User: The target is the transglycosylase SLT domain-containing protein from Lysobacter capsici: MKAPDQAIVAQCFKESAFDECAGKGKHSAKGLMQVQPNAIKQVYAVRLKAKLGKTPSDIQKAAAFKEAKAAYDNDELYKGATNIQIGTEYLQYWLDKSNGDIAKAYAGYRGPEEPTYYNKIKITADKMDADPNSIKPLLEMKDLK

The starting design is a 63-residue minibinder: MSLFDLSNVDPDSKDPAPVLLFFIAFIREIRSGDGWTAEHADQLSKTEKRLAKLIKEEEKKKK

Computed backbone of the complex, before any changes:
């Protein structure tokens, strides 16, 4: 199961207002989906597990984390496509961990700081699906509680 | 035919909807996992910038 494309678009607008350089020089969350260091590290570990076909050893995970940190430090997350790949893979990690329960997955993905995050994304994505040629759903997201 | 070229959208248009549709299509392609080229990345960046600009203009009109 995957989150709808419209949900990913709503997240990009909410997180960065579609600015692929969001957060540069300001904080640790980077780019379109505001990917943080722990997210890219987790994605690299998941990619390694898929490549190996089994759970990586602690040494192999440490090497993957080092590669993720290098990509993070080399500003790869300010490249829009890379940012979306990492961000959506991180969300997919939470979806898989939550057995496809999207609300639970978003709670893990976003954390406790914004408990209304999933509700805003879901409402916006549903509106976009119903009205695919309109930016009104994105504009209205700021009015959601 | 799997990606749209932003140059096909009238550069003088103030309508953000075609640009939003381009962005959704890029998201779909990125998530499909197939090869991603420098040309695709450039088009995505241009699509983002144009979309952000047009949405900000619409936000000003609504206020």

Where do they meet?

Reply: Two binder helices and their connecting loop cover a largely nonpolar site. It includes target I8, V9, C12, F13 and F18, a patch around A81 and I84, and another around I135 and L139. Target D5 and E20 add negative charge. All structures and outcomes here are computed, so any statement about binding is a prediction with no affinity measurement behind it.

User: What does L44F do?

Reply: Binder L44, in the second helix, rests against target G80 and A81. The swap is superior by the score and enters the parent sequence, the best design so far, on which each step builds. F44 keeps both contacts and adds target L32 and I84, probably because its broad ring covers surface that leucine cannot reach.

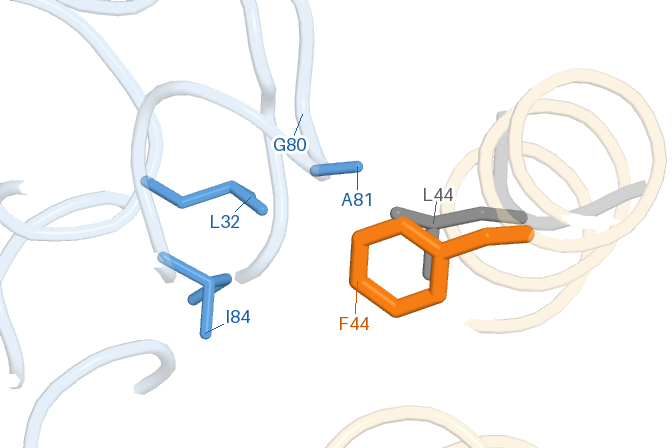
L44F is shown with the old side chain in gray, the new one in orange, and target L32, G80, A81 and I84 in blue. Throughout, dashed lines are the polar contacts of just the one model drawn; the text follows the consensus of the predictions, so the two can differ.

User: What about I55M/E59L?

Reply: Further along that helix, I55 touches target F13 and F18, and E59 lies against target L139. This pair is superior by the score, and both swaps carry forward. M55 adds target I135, L138 and L139, while L59 stays on L139. Flexible methionine seems to bridge two nonpolar patches, and leucine plausibly suits a greasy neighbor better than glutamate does, though their shares cannot be separated.

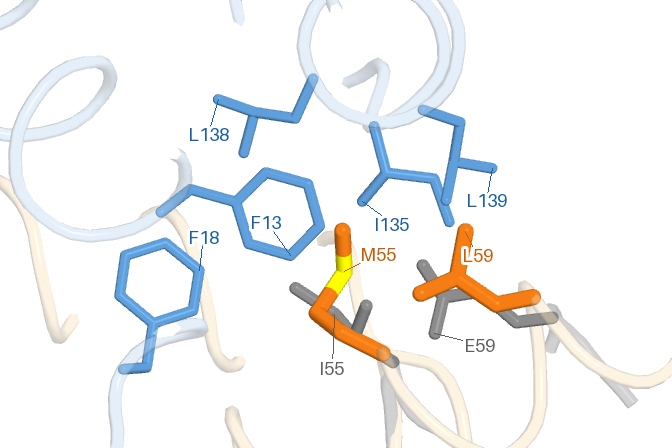
I55M/E59L is shown with target F13, F18, I135, L138 and L139.

User: How does L20Y/L51K fare?

Reply: Binder L20, in the first helix, meets target I135 and L138, and L51, in the second, meets target F18. By the score, the variant is far inferior. No reliable binding arrangement is predicted, so there are no new contacts to read. Tyrosine may be too bulky, lysine may bury a charge, or both.

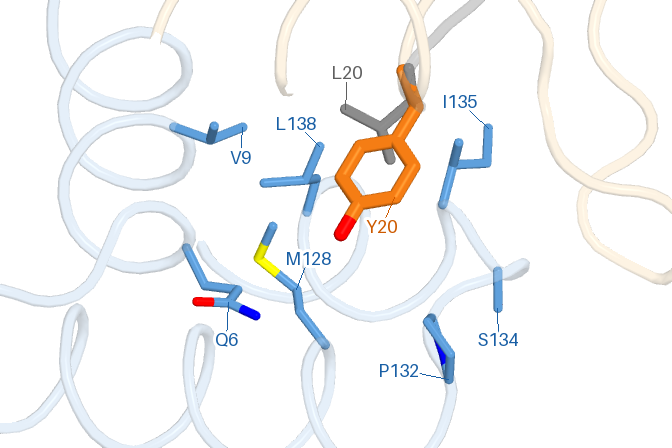
L20Y is shown with target Q6, V9, M128, P132, S134, I135 and L138.

User: And R31K/L51A?

Reply: R31, in the first helix, hydrogen-bonds to the backbone of target A3, forms a salt bridge with D5, and lies against I8 and T88. Binder L51 sits on target F18. The result is far inferior by the score. K31 keeps all but the I8 contact, A51 still touches F18, and binder F23 loses target C12. Both replacements are smaller, so looser packing is a plausible cause.

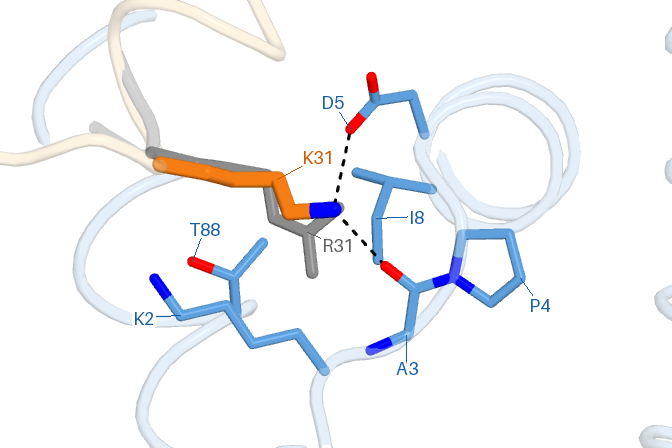
R31K is shown with target K2, A3, P4, D5, I8 and T88.

User: What happens with R28Y/E58L?

Reply: R28, in the first helix, forms a salt bridge with target D5, while E58, in the second, leans on target I135 and L139. This step is inferior by the score. Y28 only grazes D5, whereas L58 keeps both neighbors. The lost charge pairing is the more visible explanation, but neither swap is isolated.

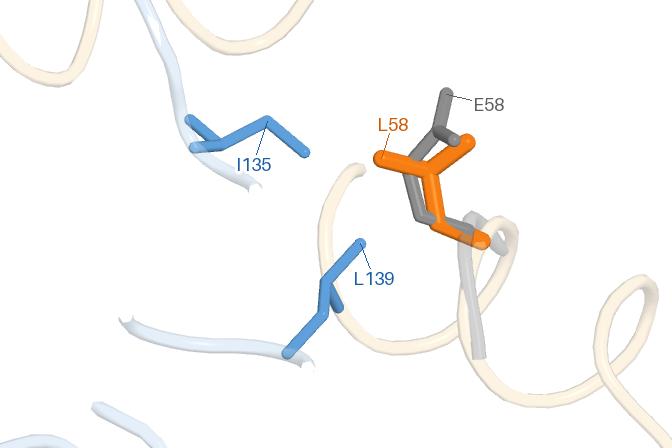
E58L is shown with target I135 and L139.

User: What does A52G change?

Reply: A52, in the second helix, sets its methyl group against target F18. The score is about level, and the parent sequence stays. G52 only brushes target A17 and F18, and binder L20 gains target M128. The methyl contact apparently contributes little.

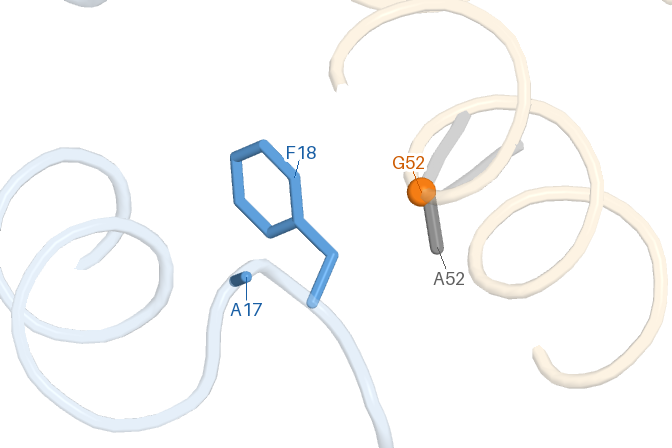
A52G is shown with target A17 and F18.

User: How about L21D/E48Q?

Reply: L21, in the first helix, touches target P132. E48, in the second, meets target L32 and E20 and hydrogen-bonds to the E20 backbone, but its charge sits near the acidic D19 and E20. Together the swaps are inferior by the score. D21 makes only faint contact with target P132 and N133. Q48 sheds the charge, loses L32, and bonds to the target F18 backbone instead. Lost nonpolar contact may outweigh any relief from repulsion.

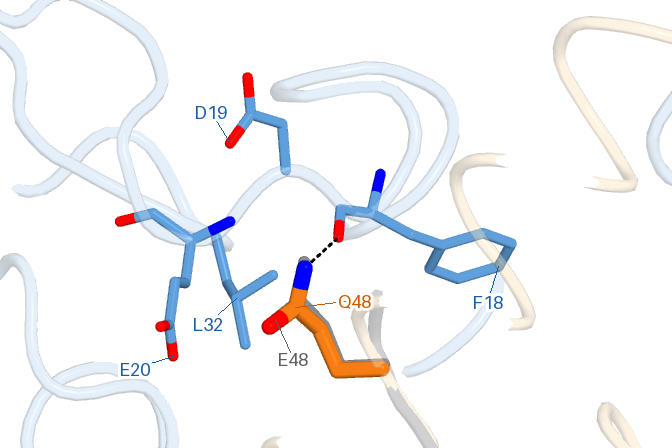
E48Q is shown with target F18, D19, E20 and L32.

User: What comes of P16I?

Reply: P16, at the start of the first helix, rests on target I135. Isoleucine here is far inferior by the score. It still touches I135, while binder A17 gains target N133 and binder F23 loses target C12. These small shifts do not explain so large a drop. Proline's rigid ring may help set the start of the helix.

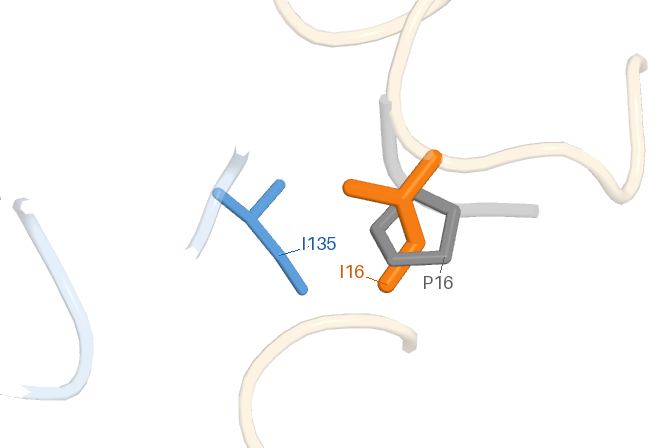
P16I is shown with target I135.

User: And A17G/I27K?

Reply: Both are in the first helix, where A17 skims target N133 and I135, and I27 nestles against target I8 and I84. By the score, this pair is far inferior. G17 remains marginal. K27 keeps its neighbors, adds target V9 and forms a salt bridge with target D5, while binder F23 loses target C12. A charge among nonpolar side chains may cost more than the bridge returns, and glycine may also weaken the helix.

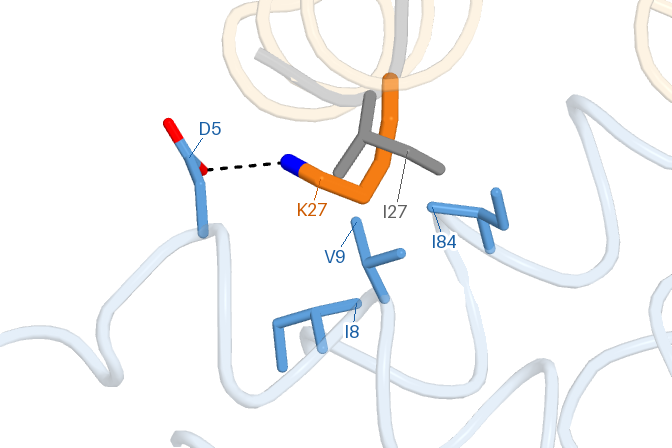
I27K is shown with target D5, I8, V9 and I84.

User: What does R31E/L59G do?

Reply: R31 holds its links to target A3, D5, I8 and T88, and L59 covers target L139. The combination is far inferior by the score. E31 retains only T88 and puts a negative charge near D5, while G59 hardly reaches L139. Repulsion and lost packing could both contribute.

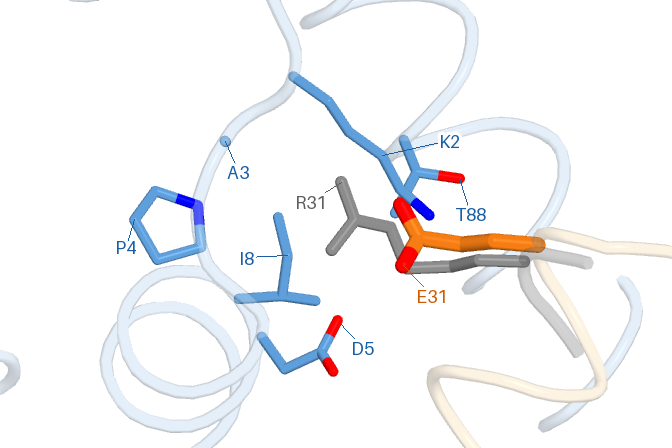
R31E is shown with target K2, A3, P4, D5, I8 and T88.

User: What about R31L alone?

Reply: This replaces the same arginine, with its bonds to target A3 and D5 and its packing on I8 and T88. Leucine is inferior by the score. Only the T88 contact survives. As a single swap, it suggests that arginine's reach and charged, hydrogen-bonding tip matter here.

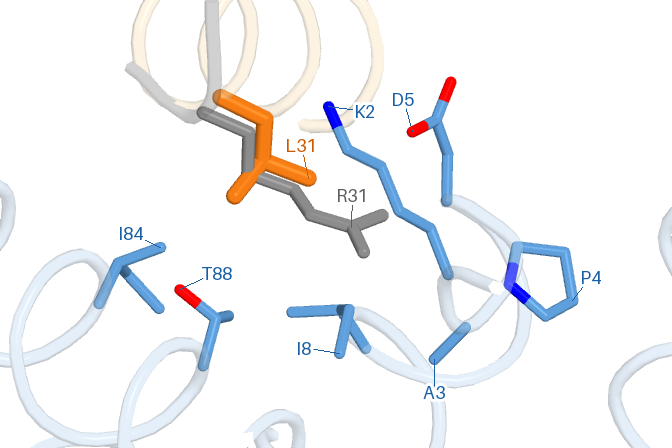
R31L is shown with target K2, A3, P4, D5, I8, I84 and T88.

User: And L51K alone?

Reply: Binder L51 lies against the ring of target F18. The swap is far inferior by the score, and the prediction settles on no dependable complex. Lysine probably brings charge into a spot that needs nonpolar cover. This swap would suffice to explain the L20Y/L51K result, leaving the effect of L20Y unknown.

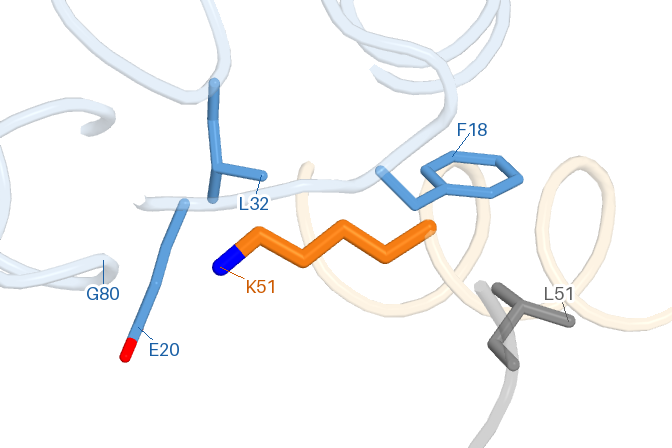
L51K is shown laid onto the parent sequence's pose, with target F18, E20, L32 and G80.

User: How does F44I compare?

Reply: In the current parent sequence, F44 covers target L32, G80 and A81. The score ranks isoleucine as inferior. I44 barely reaches A81, and contacts gained elsewhere, including binder K49 with target E20, do not compensate. Since phenylalanine also outranks leucine, the position seems to need size and reach as well as nonpolar character.

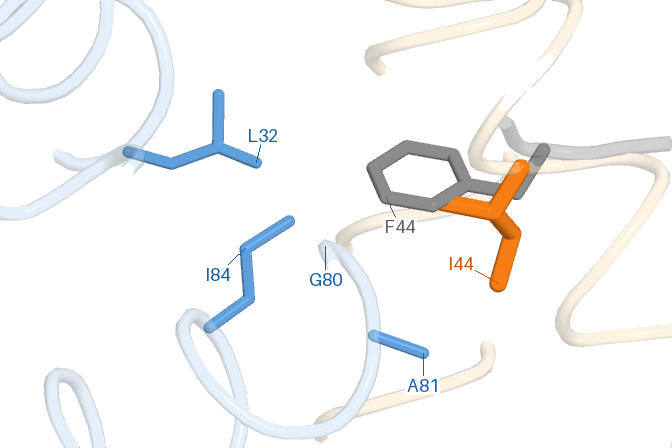
F44I is shown with target L32, G80, A81 and I84.

User: What happens with L20I/A52L?

Reply: Binder L20 contacts target I135 and L138, and A52 contacts target F18. This variant is far inferior by the score. I20 keeps I135 but loses L138, while L52 touches target F18 and D19. Isoleucine branches closer to the backbone and may fit poorly, or the larger L52 may crowd its neighbors. This step cannot distinguish the two.

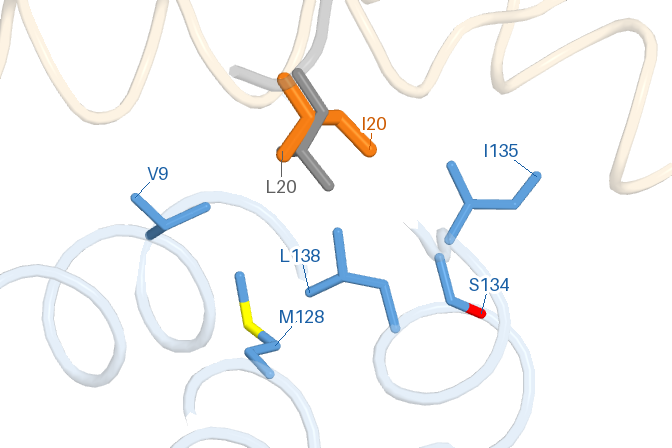
L20I is shown with target V9, M128, S134, I135 and L138.

User: And F23R/K62Y?

Reply: F23, in the first helix, sits among target V9, C12 and F18. K62, in the binder's tail, has no stable contact with the target. By the score, the pair is far inferior, and no trustworthy docking emerges. Putting charged arginine into that nonpolar cluster is the likelier cause, though the tail swap is not tested separately.

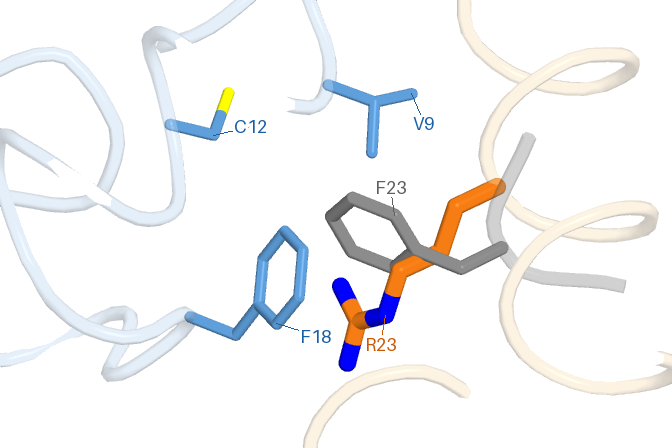
F23R is shown with target V9, C12 and F18.

User: What does P16L/W36I do?

Reply: P16 touches target I135, and W36, in the loop between the helices, touches target A81. The step is far inferior by the score. Both replacements keep those contacts, although binder I24 loses target V9, so the contacts explain little. Losing proline fits the P16I result, but losing the aromatic ring could matter too.

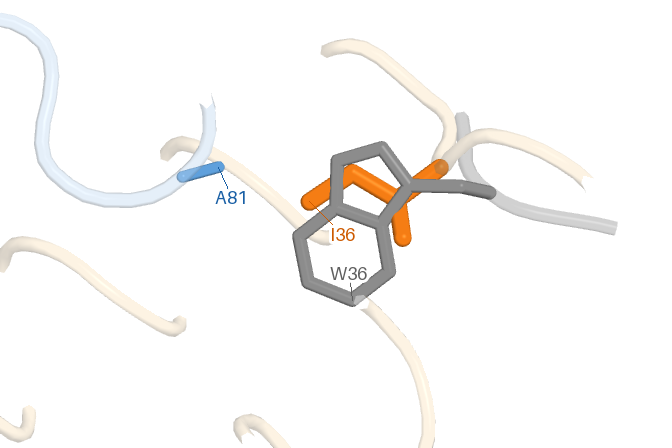
W36I is shown with target A81.

User: How about A52L/E58I?

Reply: A52 meets target F18, and E58 meets target I135 and L139. The variant is roughly tied by the score, so the parent sequence stands. L52 adds target D19, and I58 keeps only L139. Leucine thus appears tolerable at 52, which points toward L20I as the problem in L20I/A52L without proving it.

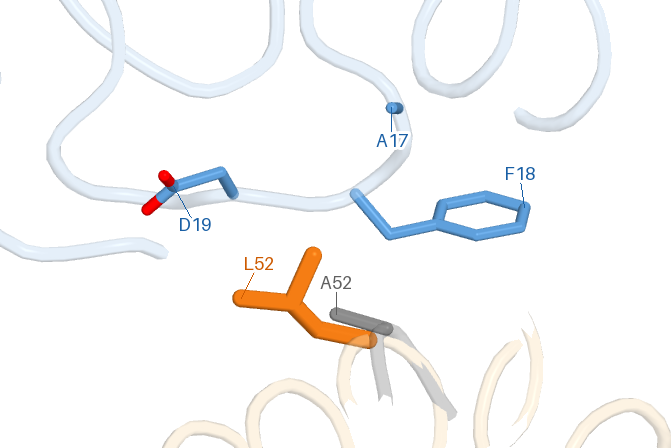
A52L is shown with target A17, F18 and D19.

User: What comes of W36F/E48S?

Reply: W36 rests on target A81. E48 touches target L32 and E20, bonds to the E20 backbone, and carries its charge close to D19 and E20. This pair is superior by the score, and both swaps join the parent sequence. F36 keeps A81, S48 hydrogen-bonds to the target F18 backbone, and binder K49 gains a salt bridge with target E20. Less repulsion may help, but Q48 also removes the charge and is inferior alongside L21D, so the partner swap or serine's small size may matter. Neither swap can take sole credit.

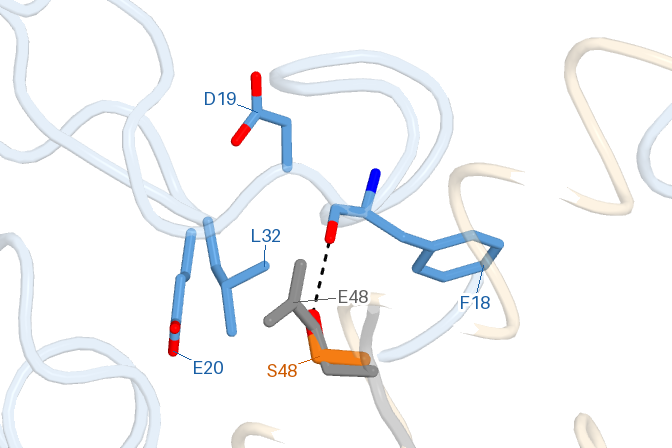
E48S is shown with target F18, D19, E20 and L32.

User: Which design is best overall?

Reply: The one carrying W36F/L44F/E48S/I55M/E59L is far superior to the start by the score, with a confidently predicted interface: MSLFDLSNVDPDSKDPAPVLLFFIAFIREIRSGDGFTAEHADQFSKTSKRLAKLMKEELKKKK

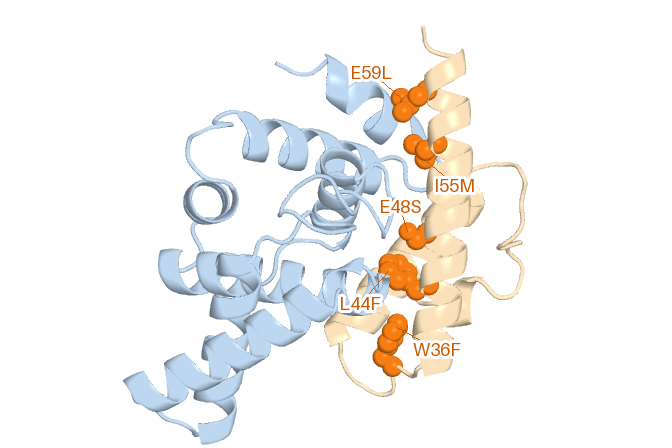
The whole final complex is shown with the target in pale blue, the binder in pale orange, and side chains that differ from the start as orange spheres.

User: So what does this target want from a binder?

Reply: The predictions favor well-fitted nonpolar side chains across the site. Single swaps support binder F44 over the target's L32, G80, A81 and I84 patch, L51 against target F18, and P16 beside target I135. Paired swaps suggest keeping binder F23 among target V9, C12 and F18, I27 against target I8 and I84, L20 against target I135 and L138, and M55 and L59 toward target F13 and L139.

At the polar edges, the predictions favor binder R31 reaching target D5 and the A3 backbone, and probably R28 nearby. Small, neutral S48 near the target's acidic D19 and E20 is favored together with aromatic F36 in the binder loop. Binder position 52 appears permissive.

The changes to avoid, as modelled, are charges in the nonpolar contacts, an acid facing target D5, a smaller side chain at binder position 44, and replacing binder P16. An extra contact or salt bridge does not by itself mean stronger predicted binding.